Editing a nanobody against a YueH-like protein

The target is a YueH-like protein from Bacillaceae: MKIRKNFLEGLEQKVYIYENKKEEFFLIAVPAIEWSYSFLYQDEEIQSKLLHSLMERVPLETAETLSSRIVQWTTEM

The starting nanobody, numbered sequentially along its chain: EVQLVESGGGLVQAGGSLRLSCAASGRTSGILSMGWFRQAPGKERTFVARILFSIDSTYYADSVKGRFTISRDNAKNTVYLQMNSLKPEDTAIYYCAALAIVSDEYVSYYWGQGTQVTVSS

Co-folded model of the target and the binder:
């Protein structure tokens, strides 16, 4: 499991990333906004799905930064 | 750092059209999205339109939906705001904004200096 930090306008958001390579999925948790999301390696349009789920909890600009950073981080793993 | 330069503002009659441009330079590889905000005299700066680079999604304020279109030219790191059916209420200084990765942990906004749009009745 990896922990990433995202700062937007001085607010820290810890992002917890769990990868299960055997079952080929990610589980993402952002406790500060009480949000989590899981997706499979083969799931398409993940950034859009993350964005829309996040927008139920946070403003668009926060959802945009988190969804983009999560895709970046899970691609690097 | 990201530098943003707006152009295309001016005076236009109600019902007319204008096209704003915003060119990004500097460390543009970290840009996540670009968009437009506007500030009318005596009021706070408000969101107009945004385009997210990775998924090419566009978002608009309700007041401009159907009249304004945001687009980008990937080769030039330039975004455009096509403004049609302009109303006097659209009169404002229009600011280009970019949301960009500054470091591994930090994301920040960058702003242009603004371009005046005046819509006469």
């Amino acid at each position: 499991m990896k922990i990433r930090k995202n700062f937007l306008e001085g607010l820290e958001q810890k992002v917890y990333i769990y990868e299960n390579k055997k079952e080929e999925f990610f589980l993402i948790a952002v406790p500060a906004i009480e949000w989590s999301y899981s997706f499979l390696y083969q799931d398409e349009e993940i950034q859009s799905k993350l964005l829309h789920s996040l927008m139920e909890r946070v403003p668009l600009e926060t959802a945009e930064t988190l969804s983009s950073r999560i895709v970046q981080w899970t691609t690097e793993m | 750092e990201v530098q943003l330069v707006e152009s295309g503002g001016g005076l236009v009659q109600a019902g007319g059209s204008l096209r704003l441009s915003c060119a990004a330079s500097g460390r543009t590889s970290g840009i996540l999205s670009m968009g437009w905000f506007r500030q009318a005299p005596g009021k706070e700066r408000t969101f107009v339109a945004r385009i997210l680079f990775s998924i090419d999604s566009t978002y608009y304020a309700d007041s401009v939906k159907g009249r304004f279109t945001i687009s980008r030219d990937n080769a030039k790191n330039t975004v455009y705001l096509q403004m049609n059916s302009l109303k006097p209420e659209d009169t404002a200084i229009y600011y280009c904004a970019a949301l960009a990765i500054v470091s591994d942990e930090y994301v920040s906004y960058y702003w242009g200096q603004g371009t005046q749009v005046t819509v006469s009745s």

All structures and binding effects here come from computation, not measurement.

What does Y59→R do in CDR2? The starting nanobody is the first template, and the model cannot place it reliably, so its contacts are unknown. Result: Predicted binding is reduced. Trading the aromatic ring for a positive charge leaves the placement uncertain, and the edit is dropped.

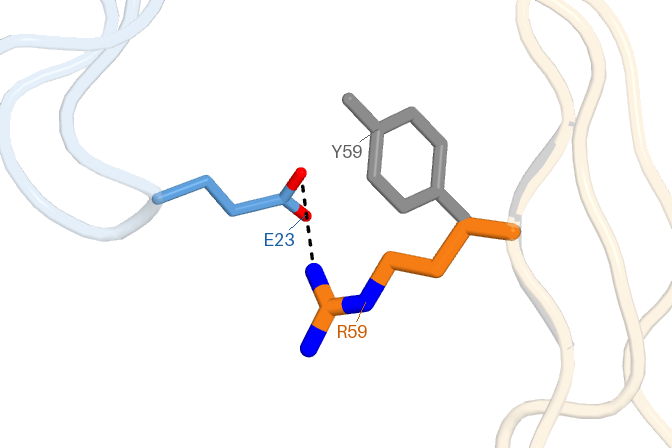
Y59→R near target E23, old binder overlaid on the new pose, with the old side chain gray, the new orange and target residues blue. These views use one predicted model apiece and draw its polar contacts as dashes; the description keeps to bonds found in a majority of the models.

How do the polar CDR3 edits L99→N, S103→Q and D104→S fare together? Result: The modelled interaction gets weaker. No dependable pose emerges, and the loss cannot be assigned to any one edit.

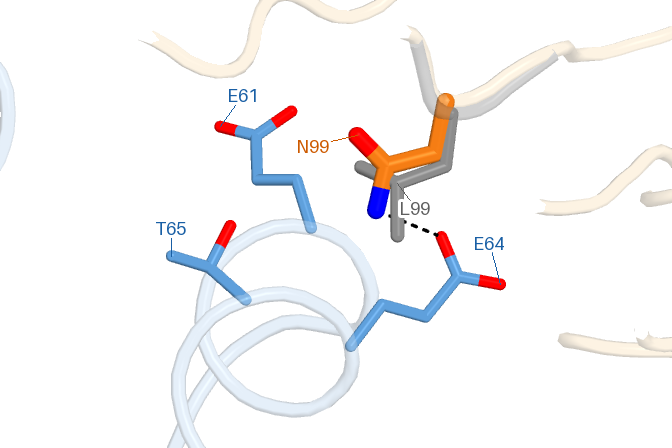
L99→N near target E61, E64 and T65, old binder overlaid on the new pose.

What if S33→E puts a longer, acidic side chain in CDR1? Result: This variant is less likely to bind, by the model, with no reliable contacts to explain why.

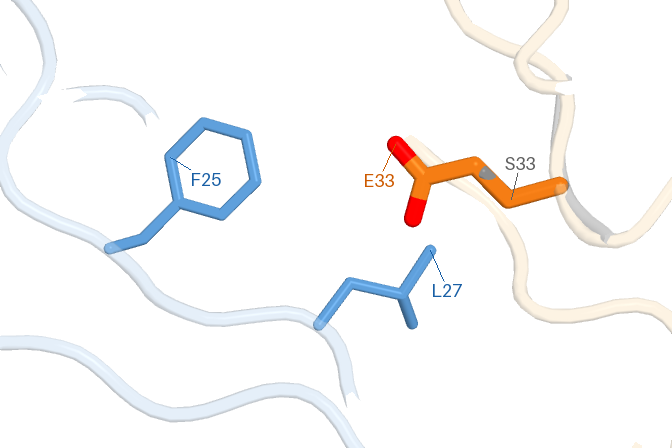
S33→E near target F25 and L27, old binder overlaid on the new pose.

What comes of adding an aromatic ring to CDR2 with L52→F? Result: It brings a predicted loss, and the pose remains unsettled.

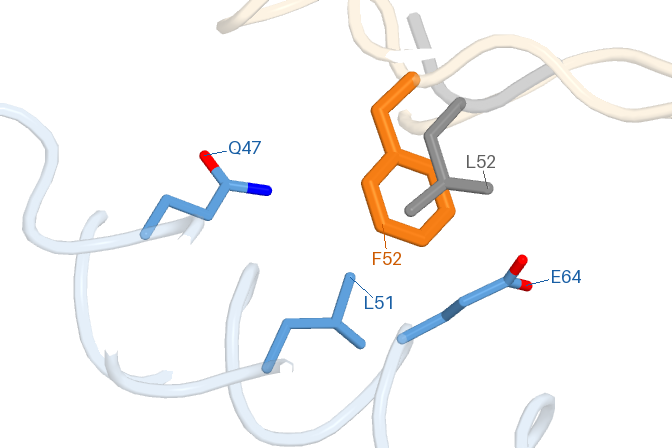
L52→F with target Q47, L51 and E64.

How does L32→R, from hydrophobic to charged, fare in CDR1? Result: The edit is predicted to diminish binding, again without a trustworthy pose.

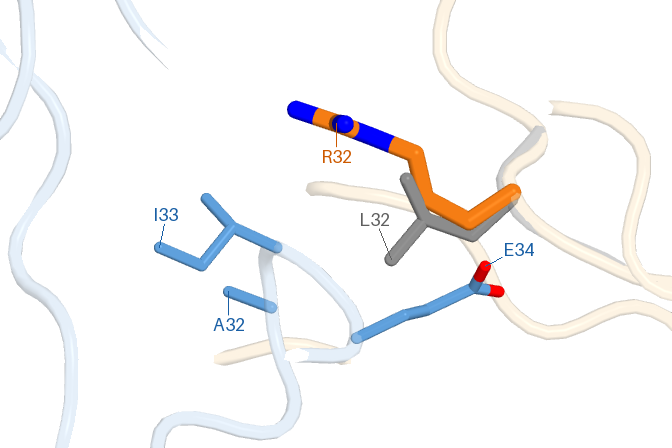
L32→R near target A32, I33 and E34, old binder overlaid on the new pose.

What happens when I101→V shortens a CDR3 side chain? Result: Predicted binding is reduced and the placement stays uncertain. The starting nanobody is still the template.

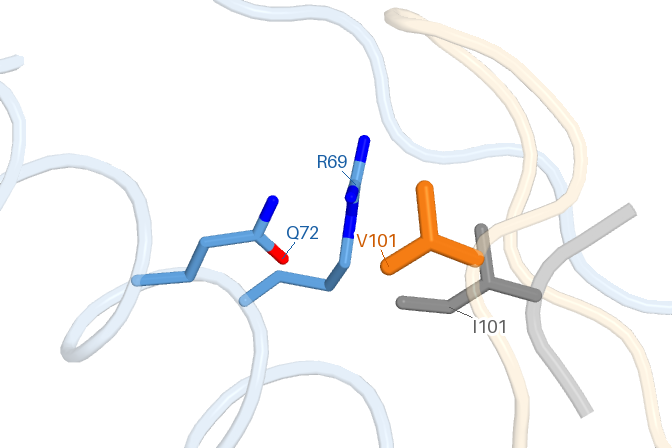
I101→V with target R69 and Q72.

What about L32→I, which keeps the size but moves the branch nearer the backbone? Result: The modelled interaction gets stronger, and this variant becomes the template. The nanobody now has a well-defined pose, with I32 against E64 and S68 on a target helix. The new shape may fit that helix better or steady CDR1.

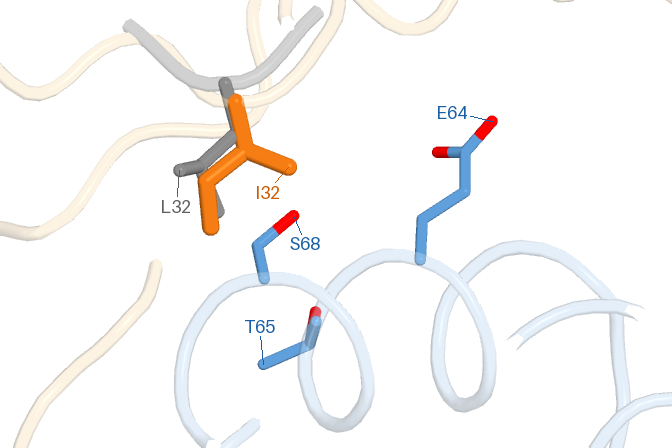
L32→I with target E64, T65 and S68.

What do L52→I, S54→D and V107→I do together? In the template, L52 touches target E64 and S54 hydrogen-bonds to target Q47. V107, in CDR3, pairs its backbone with that of target F7 and rests against target L8 and T65. Result: A large predicted loss follows, and the pose becomes unreliable. Disturbing the bond to Q47 could contribute, but the edits cannot be judged separately.

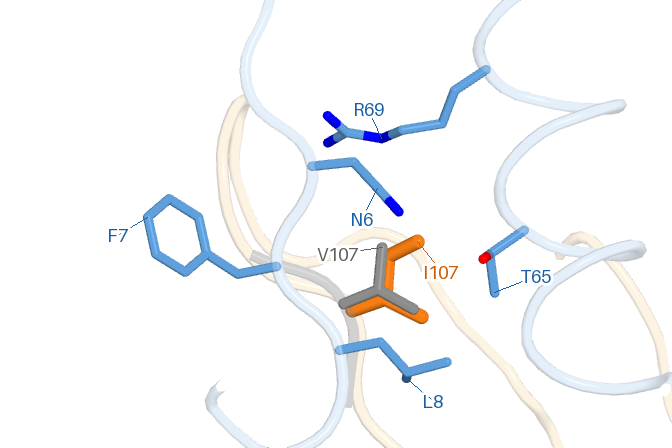
V107→I with target N6, F7, L8, T65 and R69.

What follows from R50→K in CDR2, where arginine lies against target L60 and E64 and forms a salt bridge with the latter? Result: Predicted binding is greatly reduced, with no settled pose. Lysine keeps the charge, so arginine's reach and flat, hydrogen-bonding tip probably matter.

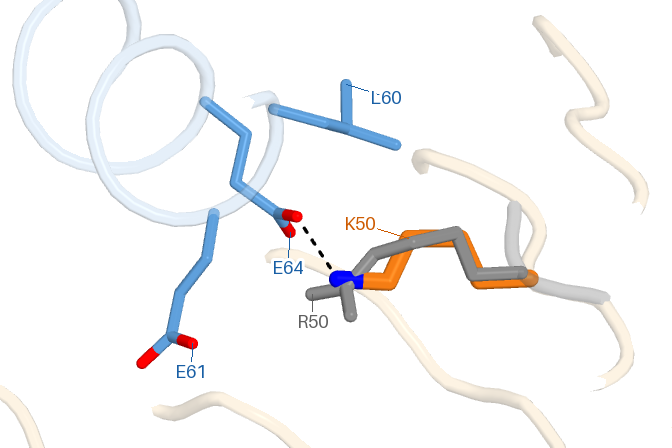
R50→K with target L60, E61 and E64.

How does L99→V fare, given that the leucine touches target E61? Result: The modelled interaction gets much weaker, and the placement is no longer clear. Valine may be too short to reach the helix.

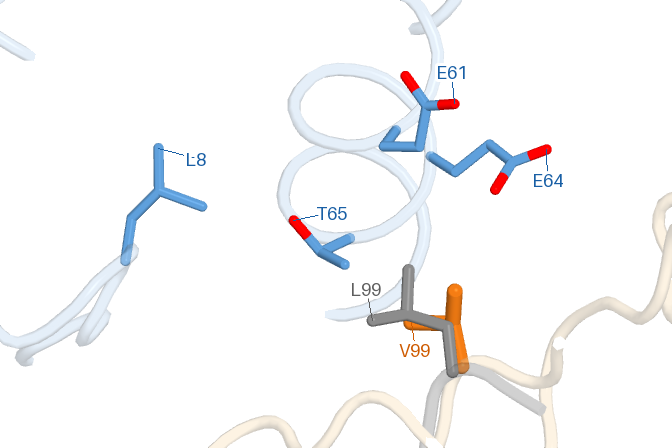
L99→V with target L8, E61, E64 and T65.

What does S57→F do in CDR2, where serine only grazes target L51? Result: It gives a large predicted gain and joins I32 in the template. The ring settles against target L51, H52 and M55, probably burying a largely hydrophobic patch that serine cannot cover. Binder Y59 gives up M55, while binder L52 gains L51. In CDR3, the V107 backbone and S108 both form new hydrogen bonds to target E9.

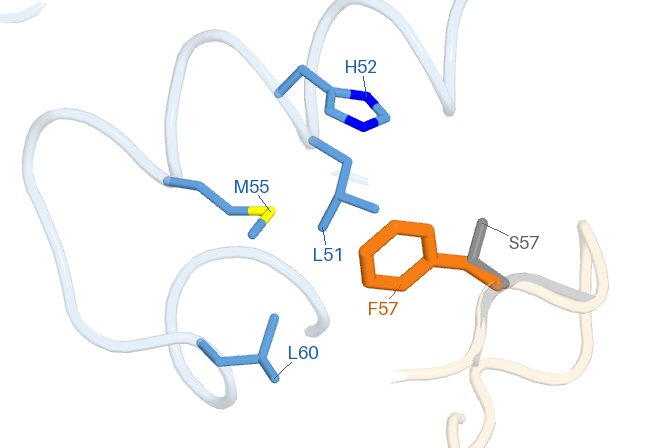
S57→F with target L51, H52, M55 and L60.

What does V107→I do alone? The valine touches target L8 and T65, and its backbone bonds to those of target F7 and E9. Result: Predicted binding is reduced, so the template keeps valine. Isoleucine reaches target R69 but loses the bond to E9, as do binder S108 and Y109. Binder L99 gains target T65 and binder S103 bonds to R69, while binder I32 leaves target E64. The added contacts apparently do not repay the lost hydrogen bonds.

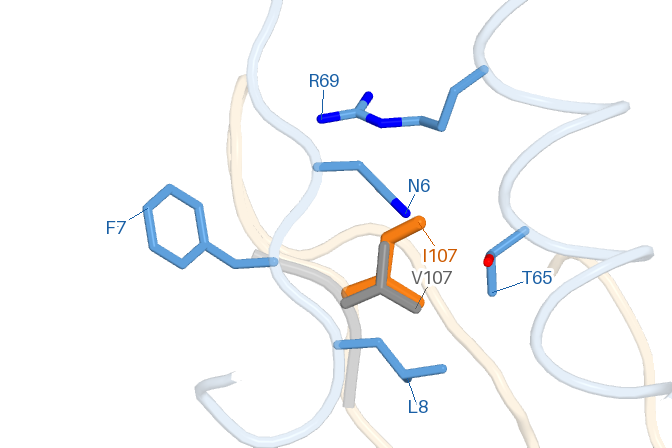
V107→I with target N6, F7, L8, T65 and R69.

How does L52→F behave in this template, where leucine sits against target L51 and E64? Result: The variant is far less likely to bind, by the model, and has no dependable pose. Since the edit also loses in the starting nanobody, the ring may be too bulky for this space.

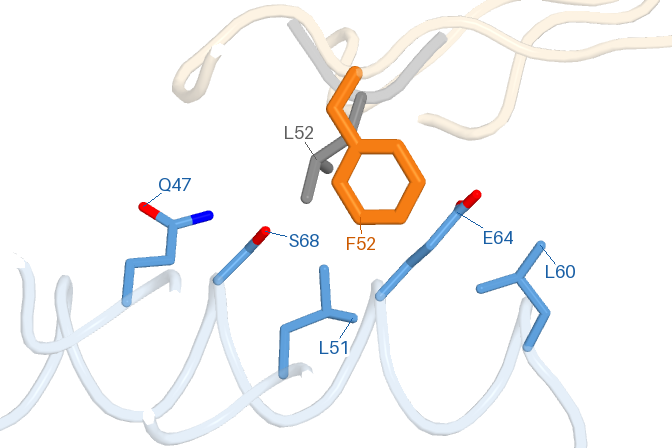
L52→F with target Q47, L51, L60, E64 and S68.

What if F57→P replaces the side chain touching target L51, H52 and M55? Result: The modelled interaction gets much weaker. Proline only brushes L51, and binder Y59 returns to M55. Binder L52 loses L51, and binder V107 and S108 lose their bonds to target E9. This resembles the serine arrangement, suggesting that the patch needs a large side chain.

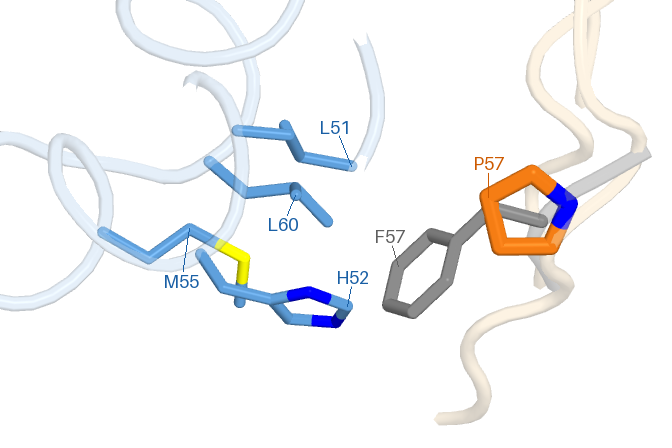
F57→P with target L51, H52, M55 and L60.

What happens with I32→L, restoring the original residue where isoleucine meets target E64 and S68? Result: Predicted binding is sharply reduced, and the pose becomes uncertain even with binder F57 present. The position of the branch seems to matter, since both side chains are equally large.

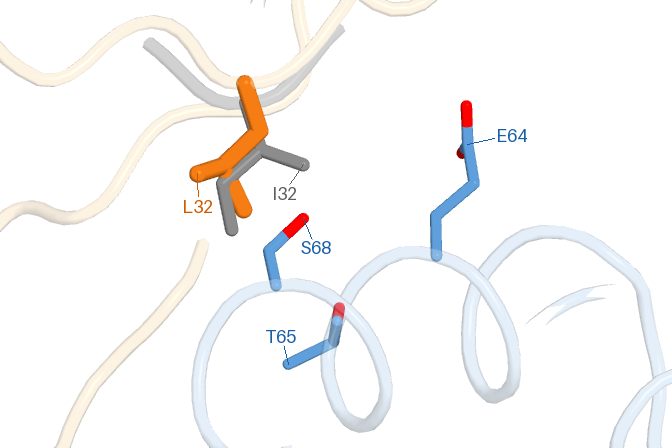
I32→L with target E64, T65 and S68.

How do F53→L, E105→P and V107→I fare together? Binder F53 has no consistent target contact, while E105 touches target K5 and F7 and pairs with the F7 backbone. V107 touches target L8 and T65 and bonds to the F7 and E9 backbones. Result: The combination is predicted to boost binding greatly and becomes the template.

L53 likewise has no steady partner. P105 keeps its contact and bond with F7 but leaves K5. I107 adds target N6 and R69, this time retaining the E9 bond. Binder I32 and L99 gain target T65, and binder D104 exchanges a backbone hydrogen bond to R69 for a salt bridge. Proline may stiffen CDR3 into a shape that accommodates isoleucine, but no single edit can be credited.

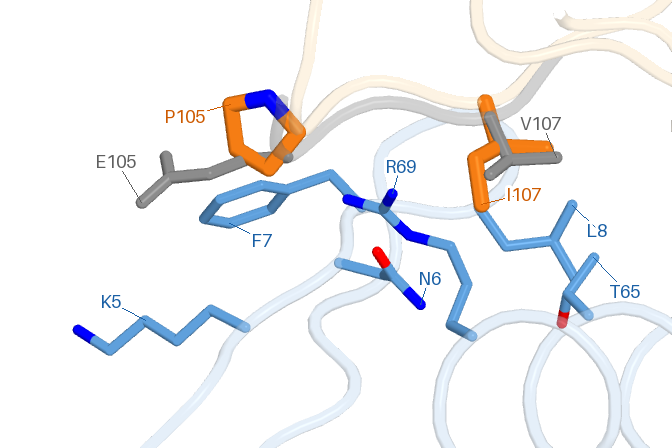
V107→I and E105→P with target K5, N6, F7, L8, T65 and R69.

What comes of F57→V, P105→R and I107→V? In the template, F57 covers target L51, H52 and M55, and P105 meets target F7. I107 touches target N6, L8, T65 and R69 and bonds to the F7 and E9 backbones. Result: There is a large predicted loss. V57 retains only L51, V107 retains only T65, and R105 holds F7 but brings its positive charge near target K5. Among other shifts, binder D104 trades its salt bridge for a backbone bond, and binder S108 lets go of E9. Thinner packing and charge repulsion may both contribute.

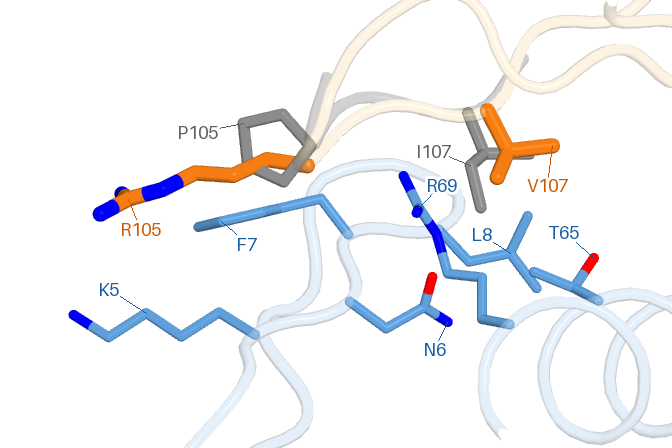
I107→V and P105→R with target K5, N6, F7, L8, T65 and R69.

What does Y106→Q do where tyrosine leans on target F7? Result: The modelled interaction gets weaker. Glutamine still touches F7, so the contacts alone do not explain this. An aromatic ring may simply make a better partner for phenylalanine.

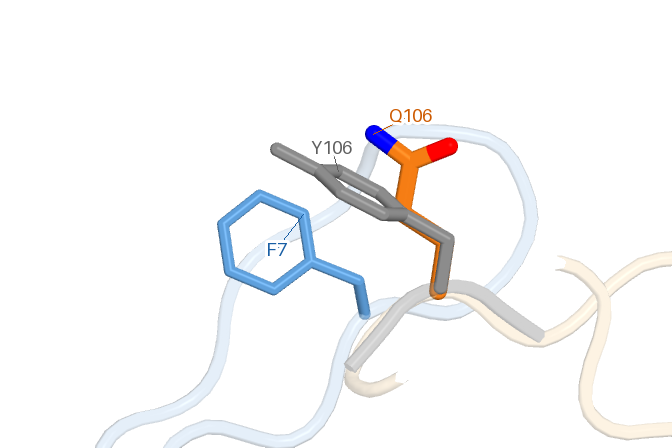
Y106→Q with target F7.

How does S54→I fare where serine hydrogen-bonds to target Q47? Result: Predicted binding is greatly reduced. Isoleucine only skims Q47, and its side chain cannot form a hydrogen bond, a likely reason for the loss.

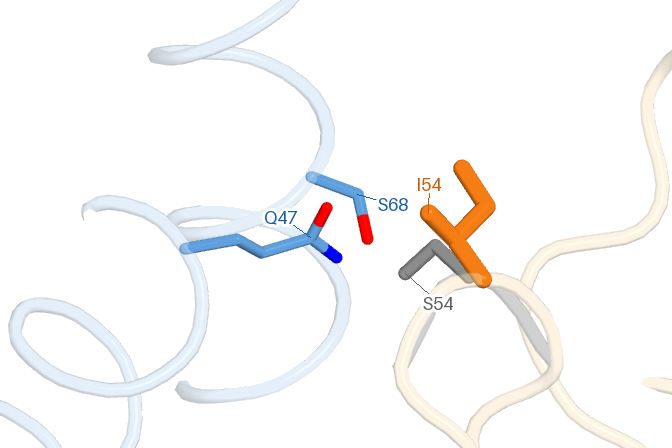
S54→I with target Q47 and S68.

The best design carries L32→I, F53→L, S57→F, E105→P and V107→I, and shows a large predicted gain over the start, with a confidently modelled interface: EVQLVESGGGLVQAGGSLRLSCAASGRTSGIISMGWFRQAPGKERTFVARILLSIDFTYYADSVKGRFTISRDNAKNTVYLQMNSLKPEDTAIYYCAALAIVSDPYISYYWGQGTQVTVSS

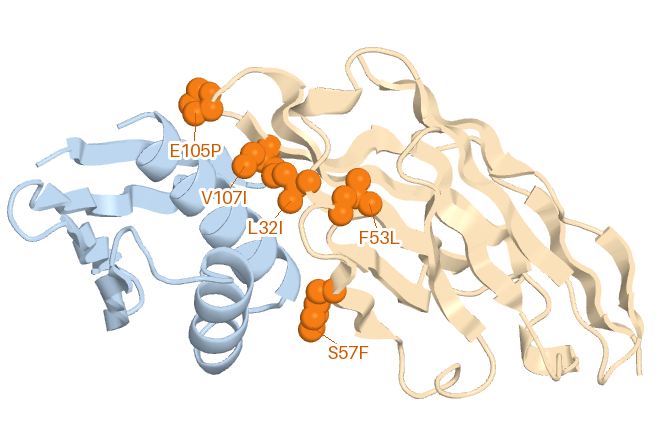
The final complex, target pale blue and binder pale orange, with side chains that differ from the start as orange spheres.

The predictions favor a binder that engages both the target's helices and its strand. On the helices, they favor isoleucine at binder position 32 against E64, T65 and S68, arginine at 50 for the E64 salt bridge, and leucine at 52 beside L51 and E64. They also favor a small hydrogen-bonding serine at 54 for Q47, a large aromatic at 57 over L51, H52 and M55, and leucine at 99 against E61 and T65.

Along the strand, the favored CDR3 pairs its backbone with target F7 and the adjoining loop residue E9, sets an aromatic at 106 against F7, and places acidic D104 by target R69. Binder S108 and Y109 add hydrogen bonds to E9. Isoleucine at 107 is favored only in the variant that also has P105 and L53.

The predictions argue against small side chains at binder position 57, phenylalanine at 52, isoleucine at 54 and, less certainly, positive charge near target K5. Even conservative swaps at 32, 50 and 99 bring large predicted losses, so shape appears to count as well as chemical class.